Designing a minibinder against a bacterial (3R)-hydroxymyristoyl-[ACP] dehydratase

The surface that this minibinder covered on bacterial (3R)-hydroxymyristoyl-[ACP] dehydratase consisted of the exposed edge of a beta strand, a neighboring helix, and the largely hydrophobic strip between them. Every structure and binding outcome described here was predicted, and none was measured.

Target sequence: MILFDFIINNEHPSLSGHFPDNPIVPGAIIVEKVIQGLSELETPKEVITLIAIKFIKPILPNQKVAVLCKNISPTLLSFECSVDGKVSVLGRLSIK

Starting binder, 64 residues: MKRRRLIDRKEVPSPEKGEIKKIIEELKKSPFVPPGVEVIIKRKEEGDKRYNIIEYYEEEDEDQ

In silico complex, binder last:
């Protein structure tokens, strides 16, 4: 079981220029942060590819995103991104 | 209630290294993904070439 969190601040370059009045964190940035968090663990996990991701609720800037990862198999991780205890994103990754 | 409709499909080259980076770059071209959308990545080979197939699904409005 792997736990970490991240925040996308409202000055992130990917947020400006498209919807300045109602910024929503793009799904690709969420995936990047999950991968980065896995690489920064004390025992880093190297992600090979993304298998699936489901967007349940939008994630907004400055929200604390809690990430929970679990091994489905030695090379397959599930991940869950939650905000305020409610699931916002689910996905699966393959790792080395 | 678990029926899903394909709403978009993209083929991108699958490099030997940096596959996850290439997938992320493609996802960035579609920065707005509404709630209820699921993205599934599949592998495809044609001859000597490899591709990632990125499929976007949303739930069908069938019993509402």
């Amino acid at each position: 079981m792997i736990l970490f969190d991240f925040i996308i601040n409202n000055e992130h370059p990917s947020l400006s220029g498209h919807f300045p009045d109602n910024p929503i964190v793009p799904g690709a940035i969420i995936v990047e942060k999950v991968i980065q968090g896995l690489s920064e663990l004390e025992t880093p996990k190297e992600v090979i590819t993304l298998i699936a991701i489901k967007f349940i609720k939008p994630i907004l800037p400055n929200q604390k995103v809690a990430v929970l990862c679990k091994n489905i198999s030695p090379t397959l991780l599930s991940f869950e991104c939650s905000v305020d205890g409610k699931v916002s994103v689910l996905g699966r990754l393959s790792i080395k | 209630m678990k029926r899903r409709r394909l709403i978009d499909r993209k083929e991108v080259p699958s490099p030997e290294k940096g596959e996850i980076k290439k997938i992320i770059e493609e996802l960035k071209k579609s920065p707005f993904v509404p709630p209820g959308v699921e993205v599934i990545i599949k592998r495809k080979e044609e001859g000597d070439k490899r591709y990632n197939i990125i499929e976007y699904y949303e739930e069908e409005d069938e019993d509402q």

In the starting model, the binder's helix lay against both target elements, while its second strand formed backbone hydrogen bonds with target Ile51, Ile53 and Phe55. Each design was made from the best one so far, the incumbent, and compared with it.

The first design changed binder leucine 27 to arginine and isoleucine 40 to valine, and predicted binding was far weaker. Leu27, in the helix, had rested against target Ala28, whereas Ile40, in the second strand, only grazed target Ile51. The new complex could not be modelled reliably. Forcing a charge into a nonpolar contact was the likelier cause, although the replacements were not separated.

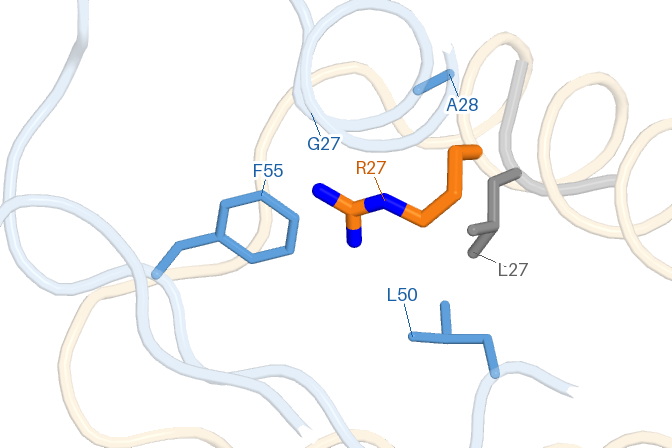
Binder leucine 27 to arginine, with the old side chain gray, the new one orange, and target Gly27, Ala28, Leu50 and Phe55 blue. In every panel, a dashed line is a polar contact in that particular model; the description keeps to bonds found in a majority of the models.

Changing serine 14 to leucine gave a design that outperformed the start in silico. This binder loop position made no persistent contact with the target as either residue, so the interface offered no explanation. The design became the incumbent.

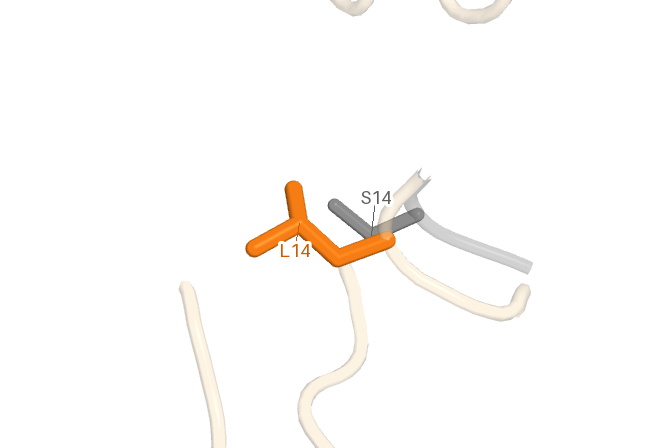
Binder serine 14 to leucine, with no target residue near enough to show.

With isoleucine 41 to valine, predicted binding was essentially unchanged. The shorter side chain, in the binder's second strand, lost its contact with target Ile51 but still met target Leu50, and the backbone hydrogen bond to Ile51 survived. The extra methyl group seemed dispensable, and the incumbent stayed.

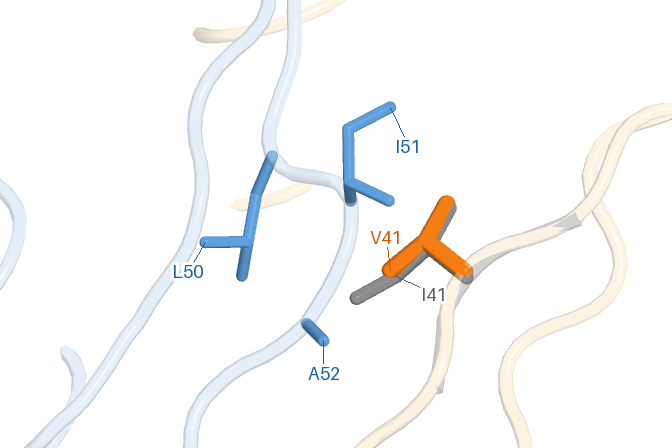
Binder isoleucine 41 to valine, beside target Leu50, Ile51 and Ala52.

A design combining phenylalanine 32 to tryptophan with glutamate 38 to aspartate underperformed in silico and was dropped. Binder Phe32 had reached from a loop to target Phe19 and Ile24, but the larger indole lay against target Phe55 instead. Binder Asp38 touched target Lys54, as the glutamate had. The relocated ring may have been responsible, though a cost from the shorter acid could not be excluded.

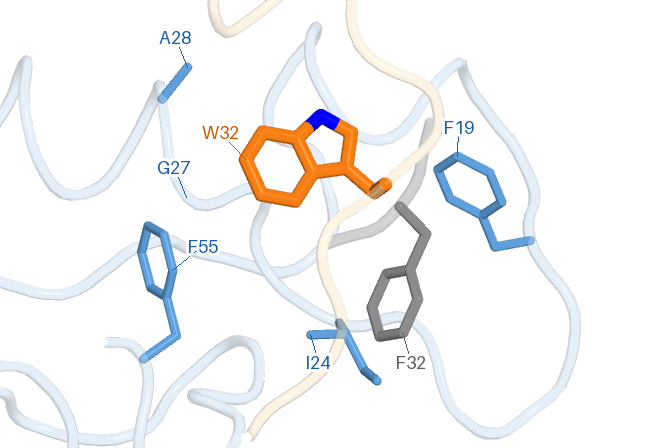
Binder phenylalanine 32 to tryptophan, with target residues including Phe19, Ile24 and Phe55.

Glutamate 45 to lysine made no appreciable difference to predicted binding and was not kept. This part of the binder's second strand did not steadily engage the target with either charge.

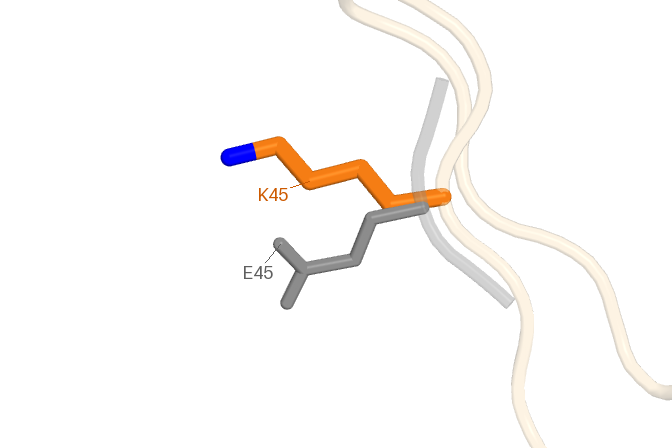
Binder glutamate 45 to lysine, with no target residue in drawing range.

Glycine 18 to asparagine together with valine 37 to serine also came out level in silico, leaving the incumbent in place. Binder loop position 18 had no lasting target contact before or after. Position 37 bonded to target Phe55 through its backbone, which serine could do as readily as valine.

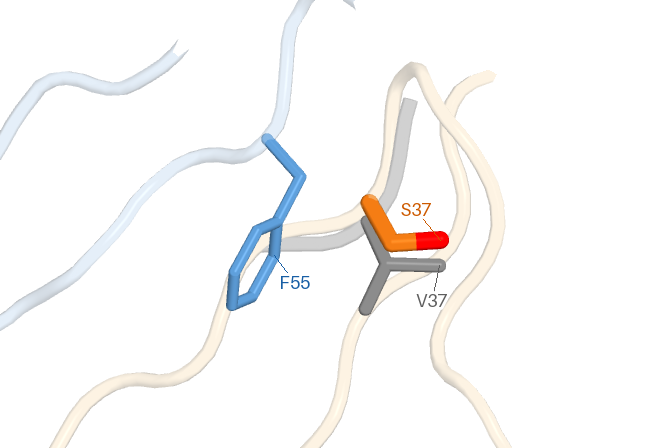
Binder valine 37 to serine, next to target Phe55.

When valine 33 to isoleucine was paired with valine 39 to glycine, predicted binding weakened sharply and the design was discarded. Binder loop residue 33 still contacted target Phe55. Gly39 preserved the backbone hydrogen bond to target Ile53 but had no side chain to lay against it. That loss, along with glycine's poor ability to hold a strand in shape, made position 39 the more probable cause.

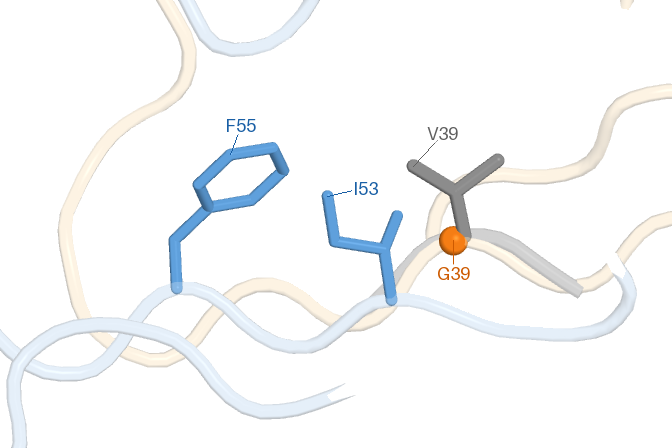
Binder valine 39 to glycine, opposite target Ile53 and Phe55.

The design carrying glutamate 19 to leucine and isoleucine 40 to asparagine underperformed the incumbent in silico. In the binder's helix, Leu19 still touched target Thr49 but could not reproduce the glutamate's hydrogen bond, and neighboring Ile20 lost its packing against target Ile48. Binder residue 40 only brushed target Ile51 and Ala52 in either form. The missing hydrogen bond was a plausible cause, although asparagine is also a poorer strand former than isoleucine.

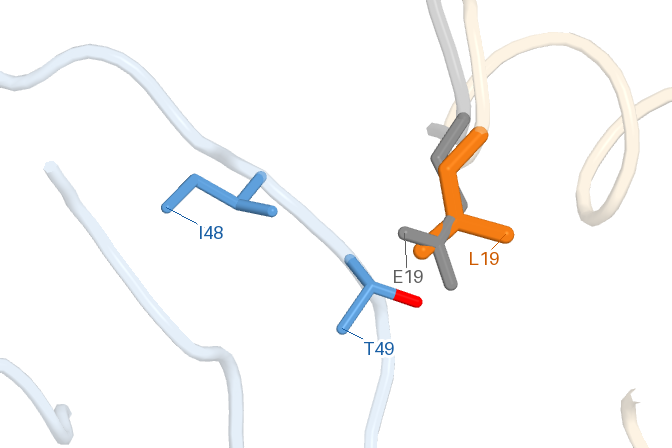
Binder glutamate 19 to leucine, near target Ile48 and Thr49.

Valine 39 to leucine left predicted binding about where it was. Binder Leu39 retained both the backbone bond and the packing with target Ile53, and also reached target Phe55. There was evidently room for a slightly larger aliphatic group, but the added contact brought no clear benefit, and valine stayed.

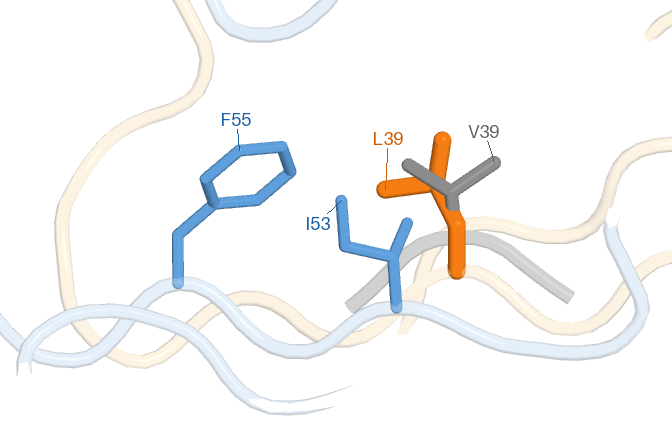
Binder valine 39 to leucine, alongside target Ile53 and Phe55.

Proline 34 to valine and aspartate 63 to asparagine together made predicted binding stronger. Both sat in binder loops, where residue 34 skimmed target Phe55 before and after and residue 63 had no regular partner. The contacts changed elsewhere: binder Ile24, Val33 and Val39 gained packing against target Ile35, Gly27 and Phe55, respectively. Meanwhile, binder Ile20 lost its backbone bond and packing with target Ile48, and binder Ile23 left target Leu50. Removing the proline may have let the loop settle differently, but neither replacement was tested alone. Both were carried forward.

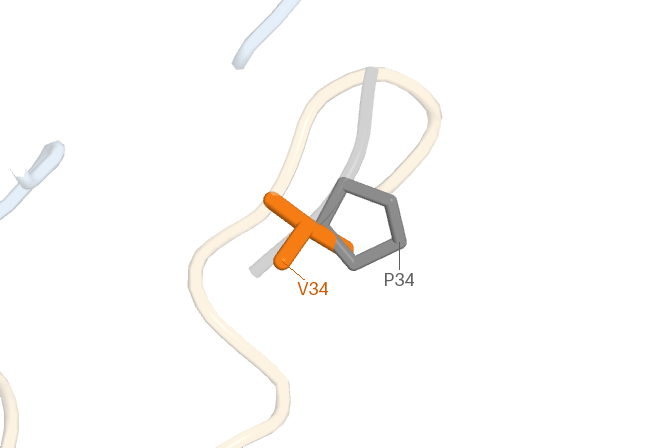
Binder proline 34 to valine, with no target residue close enough to appear.

The next design joined lysine 21 to arginine with isoleucine 41 to valine, and it outperformed the incumbent in silico and took its place. Binder helix residue 21 had no stable target contact in either form, and Val41 again gave up packing against target Ile51 while keeping the backbone bond. Binder Ile20 recovered both interactions with target Ile48, and binder Ile23 returned to target Leu50, although Val39 lost target Phe55. Since Val41 alone had been neutral earlier, the gain could have reflected the arginine, the combination or the changed background.

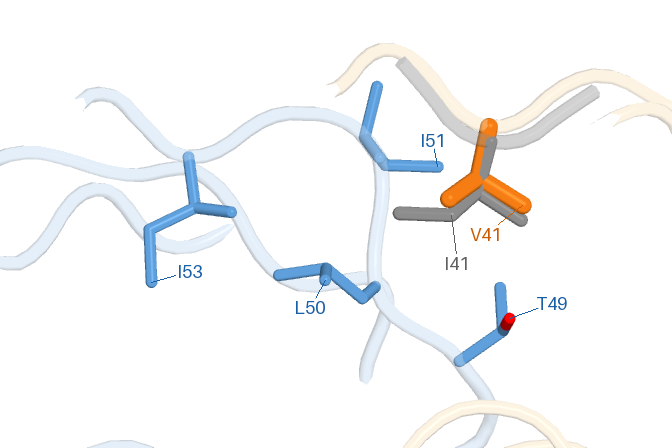
Binder isoleucine 41 to valine, among target Thr49, Leu50, Ile51 and Ile53.

Isoleucine 24 to tyrosine with valine 39 to tryptophan underperformed by a wide margin in silico. Binder Ile24 had fitted against Val31 and Glu32 of the target helix, and binder Val39 against target Ile53. No dependable placement emerged for the new binder. The aromatic rings probably overfilled the interface, though either one might have been enough.

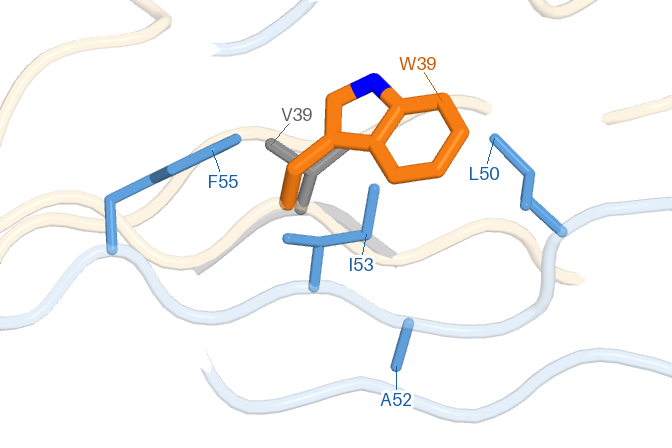
Binder valine 39 to tryptophan, with target Leu50, Ala52, Ile53 and Phe55.

After isoleucine 20 to alanine and isoleucine 54 to phenylalanine, predicted binding was much the same, and neither was adopted. Binder Ala20 kept the contact with target Val47 and the backbone bond to Ile48, but no longer packed against target Ile35, Ile48, Thr49 or Leu50. Residue 54, in the binder's third strand, remained without a steady partner. Binder Val39 shifted from target Ile53 to Phe55, binder Ile24 took over target Leu50 from Val41, and binder Ile40 met target Ala52. This repacking may have compensated for the smaller side chain.

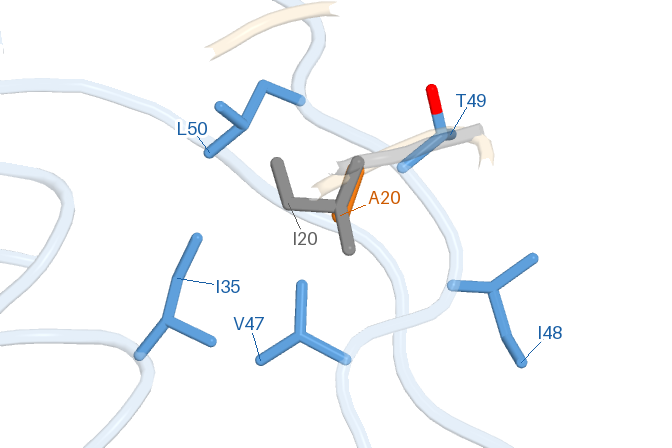
Binder isoleucine 20 to alanine, facing target Ile35, Val47, Ile48, Thr49 and Leu50.

Replacing two binder residues, isoleucine 24 to valine and valine 41 to glutamate, made predicted binding far weaker. Val24 still touched target Glu32 but lost Val31. Glu41 traded packing against target Leu50 for a hydrogen bond to its backbone and a contact with target Thr49. Binder Glu19 lost its hold on that threonine, and binder Ile20 lost its backbone bond to target Ile48. A carboxylate in this hydrophobic spot seemed to disrupt more than it supplied, though the shorter residue 24 may have contributed.

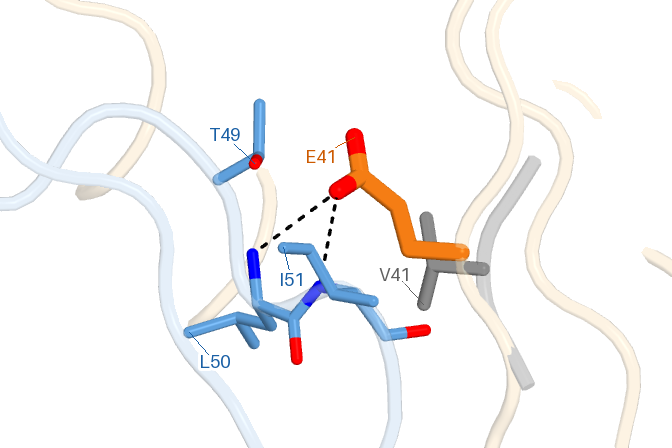
Binder valine 41 to glutamate, beside target Thr49, Leu50 and Ile51.

Glutamate 19 to leucine, now accompanied by isoleucine 23 to leucine, underperformed in silico. Once more the hydrogen bond to target Thr49 disappeared, along with the packing of binder Ile20 against target Ile48. A helical turn away, the differently branched Leu23 made only glancing contact with target Thr49 and Leu50, where isoleucine had sat against Leu50. Either replacement could have mattered.

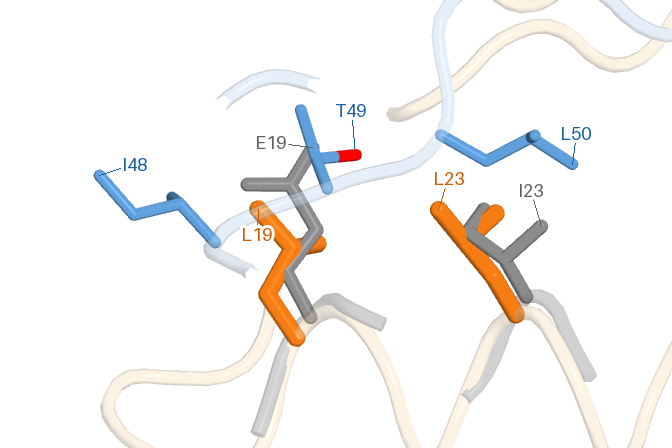
Binder glutamate 19 to leucine and isoleucine 23 to leucine, with target Ile48, Thr49 and Leu50.

For isoleucine 23 to alanine plus valine 39 to leucine, predicted binding was weaker. Binder Ala23 still touched target Leu50, and Leu39 again added target Phe55. Binder Val41 gained packing with target Ile51, while binder Ile20 lost it with target Ile48. Because Leu39 had been neutral on an earlier incumbent, suspicion fell on the alanine, which offered much less hydrophobic surface.

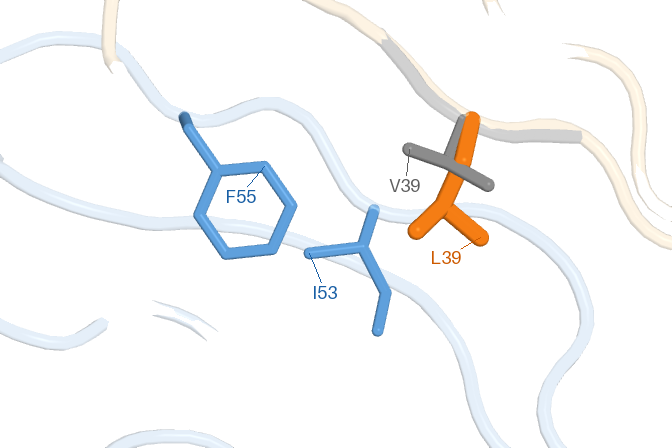
Binder valine 39 to leucine, near target Ile53 and Phe55.

A design with glutamate 19 to methionine and valine 37 to serine underperformed heavily in silico. Binder Met19 touched target Thr49 without hydrogen bonding to it, and binder Ile20 again lost its packing with target Ile48. Ser37 maintained the backbone bond to target Phe55 and had been tolerated before, which pointed to position 19, although the contacts did not explain why the drop was so large.

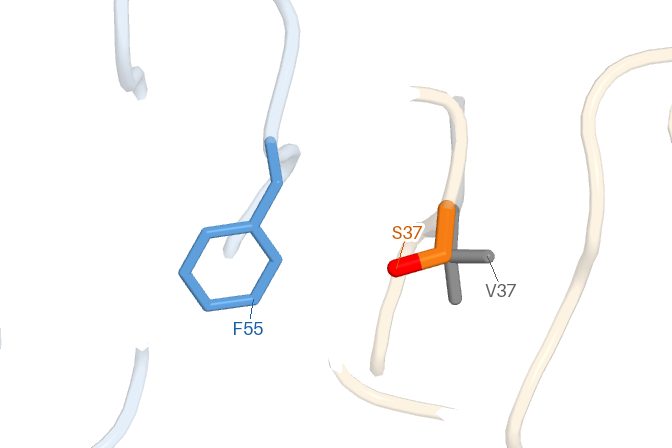
Binder valine 37 to serine, shown with target Phe55.

Aspartate 48 to asparagine matched the incumbent in silico and was not retained. Neither the acid nor the amide in this binder loop made a sustained contact with the target.

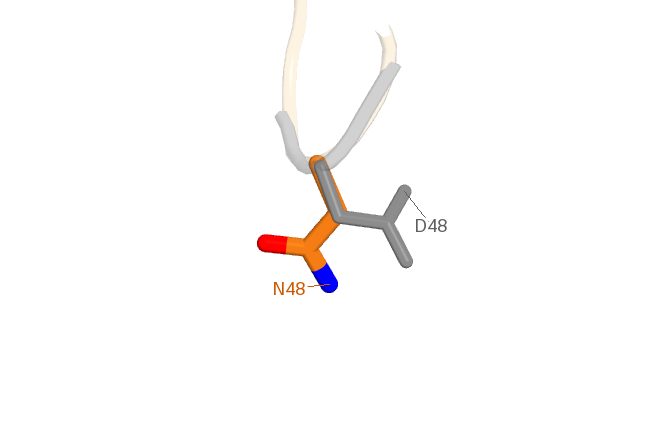
Binder aspartate 48 to asparagine, with no target residue near enough to draw.

The best design overall therefore carried serine 14 to leucine, lysine 21 to arginine, proline 34 to valine, isoleucine 41 to valine and aspartate 63 to asparagine. Its predicted binding was far stronger than that of the start, and its interface was modelled with confidence. Of the replaced residues, only Val41 made a substantial target contact, so the gains were probably largely indirect.

Best binder sequence: MKRRRLIDRKEVPLPEKGEIRKIIEELKKSPFVVPGVEVIVKRKEEGDKRYNIIEYYEEEDENQ

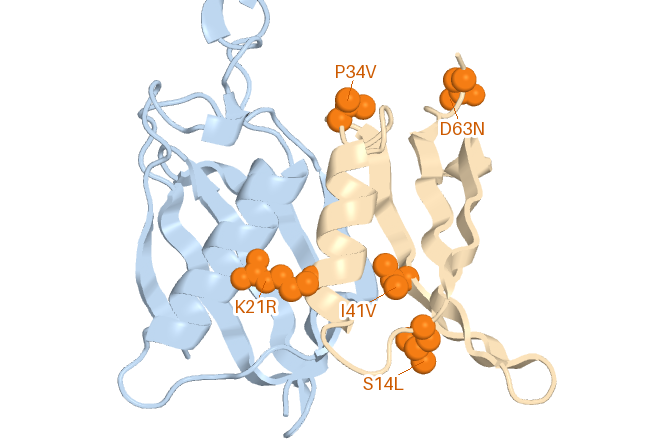
The whole complex, with the target pale blue, the binder pale orange, and side chains that differ from the start as orange spheres.

Against this target, the predictions favored a binder strand that paired with the target's edge through the backbone of positions 36, 37, 39 and 41. Position 37 tolerated serine, but 39 and 41 did best with medium aliphatic side chains: valine or leucine against target Ile53, and valine or isoleucine against target Leu50. In the best model, binder Glu38 and Glu59 met target Lys54, the latter in a salt bridge, while loop residue Val33 covered target Gly27 and Phe55, and binder Pro35 lay against target Lys57 and Pro58.

On the binder's helix, the predictions favored Glu19 as a hydrogen-bonding partner for target Thr49, with aliphatic Ile23, Ile24 and Leu27 covering target Leu50, Val31 and Ala28. Binder Ile20 made broad contact yet could give way to alanine in one pairing, and the salt bridge from binder Lys28 to target Glu32 was never tested. The binder features to avoid, inferred from paired replacements, were charge at 27 or 41, a nonpolar residue at 19, alanine at 23, glycine at 39, bulky aromatics at 24 and 39, and possibly tryptophan at 32.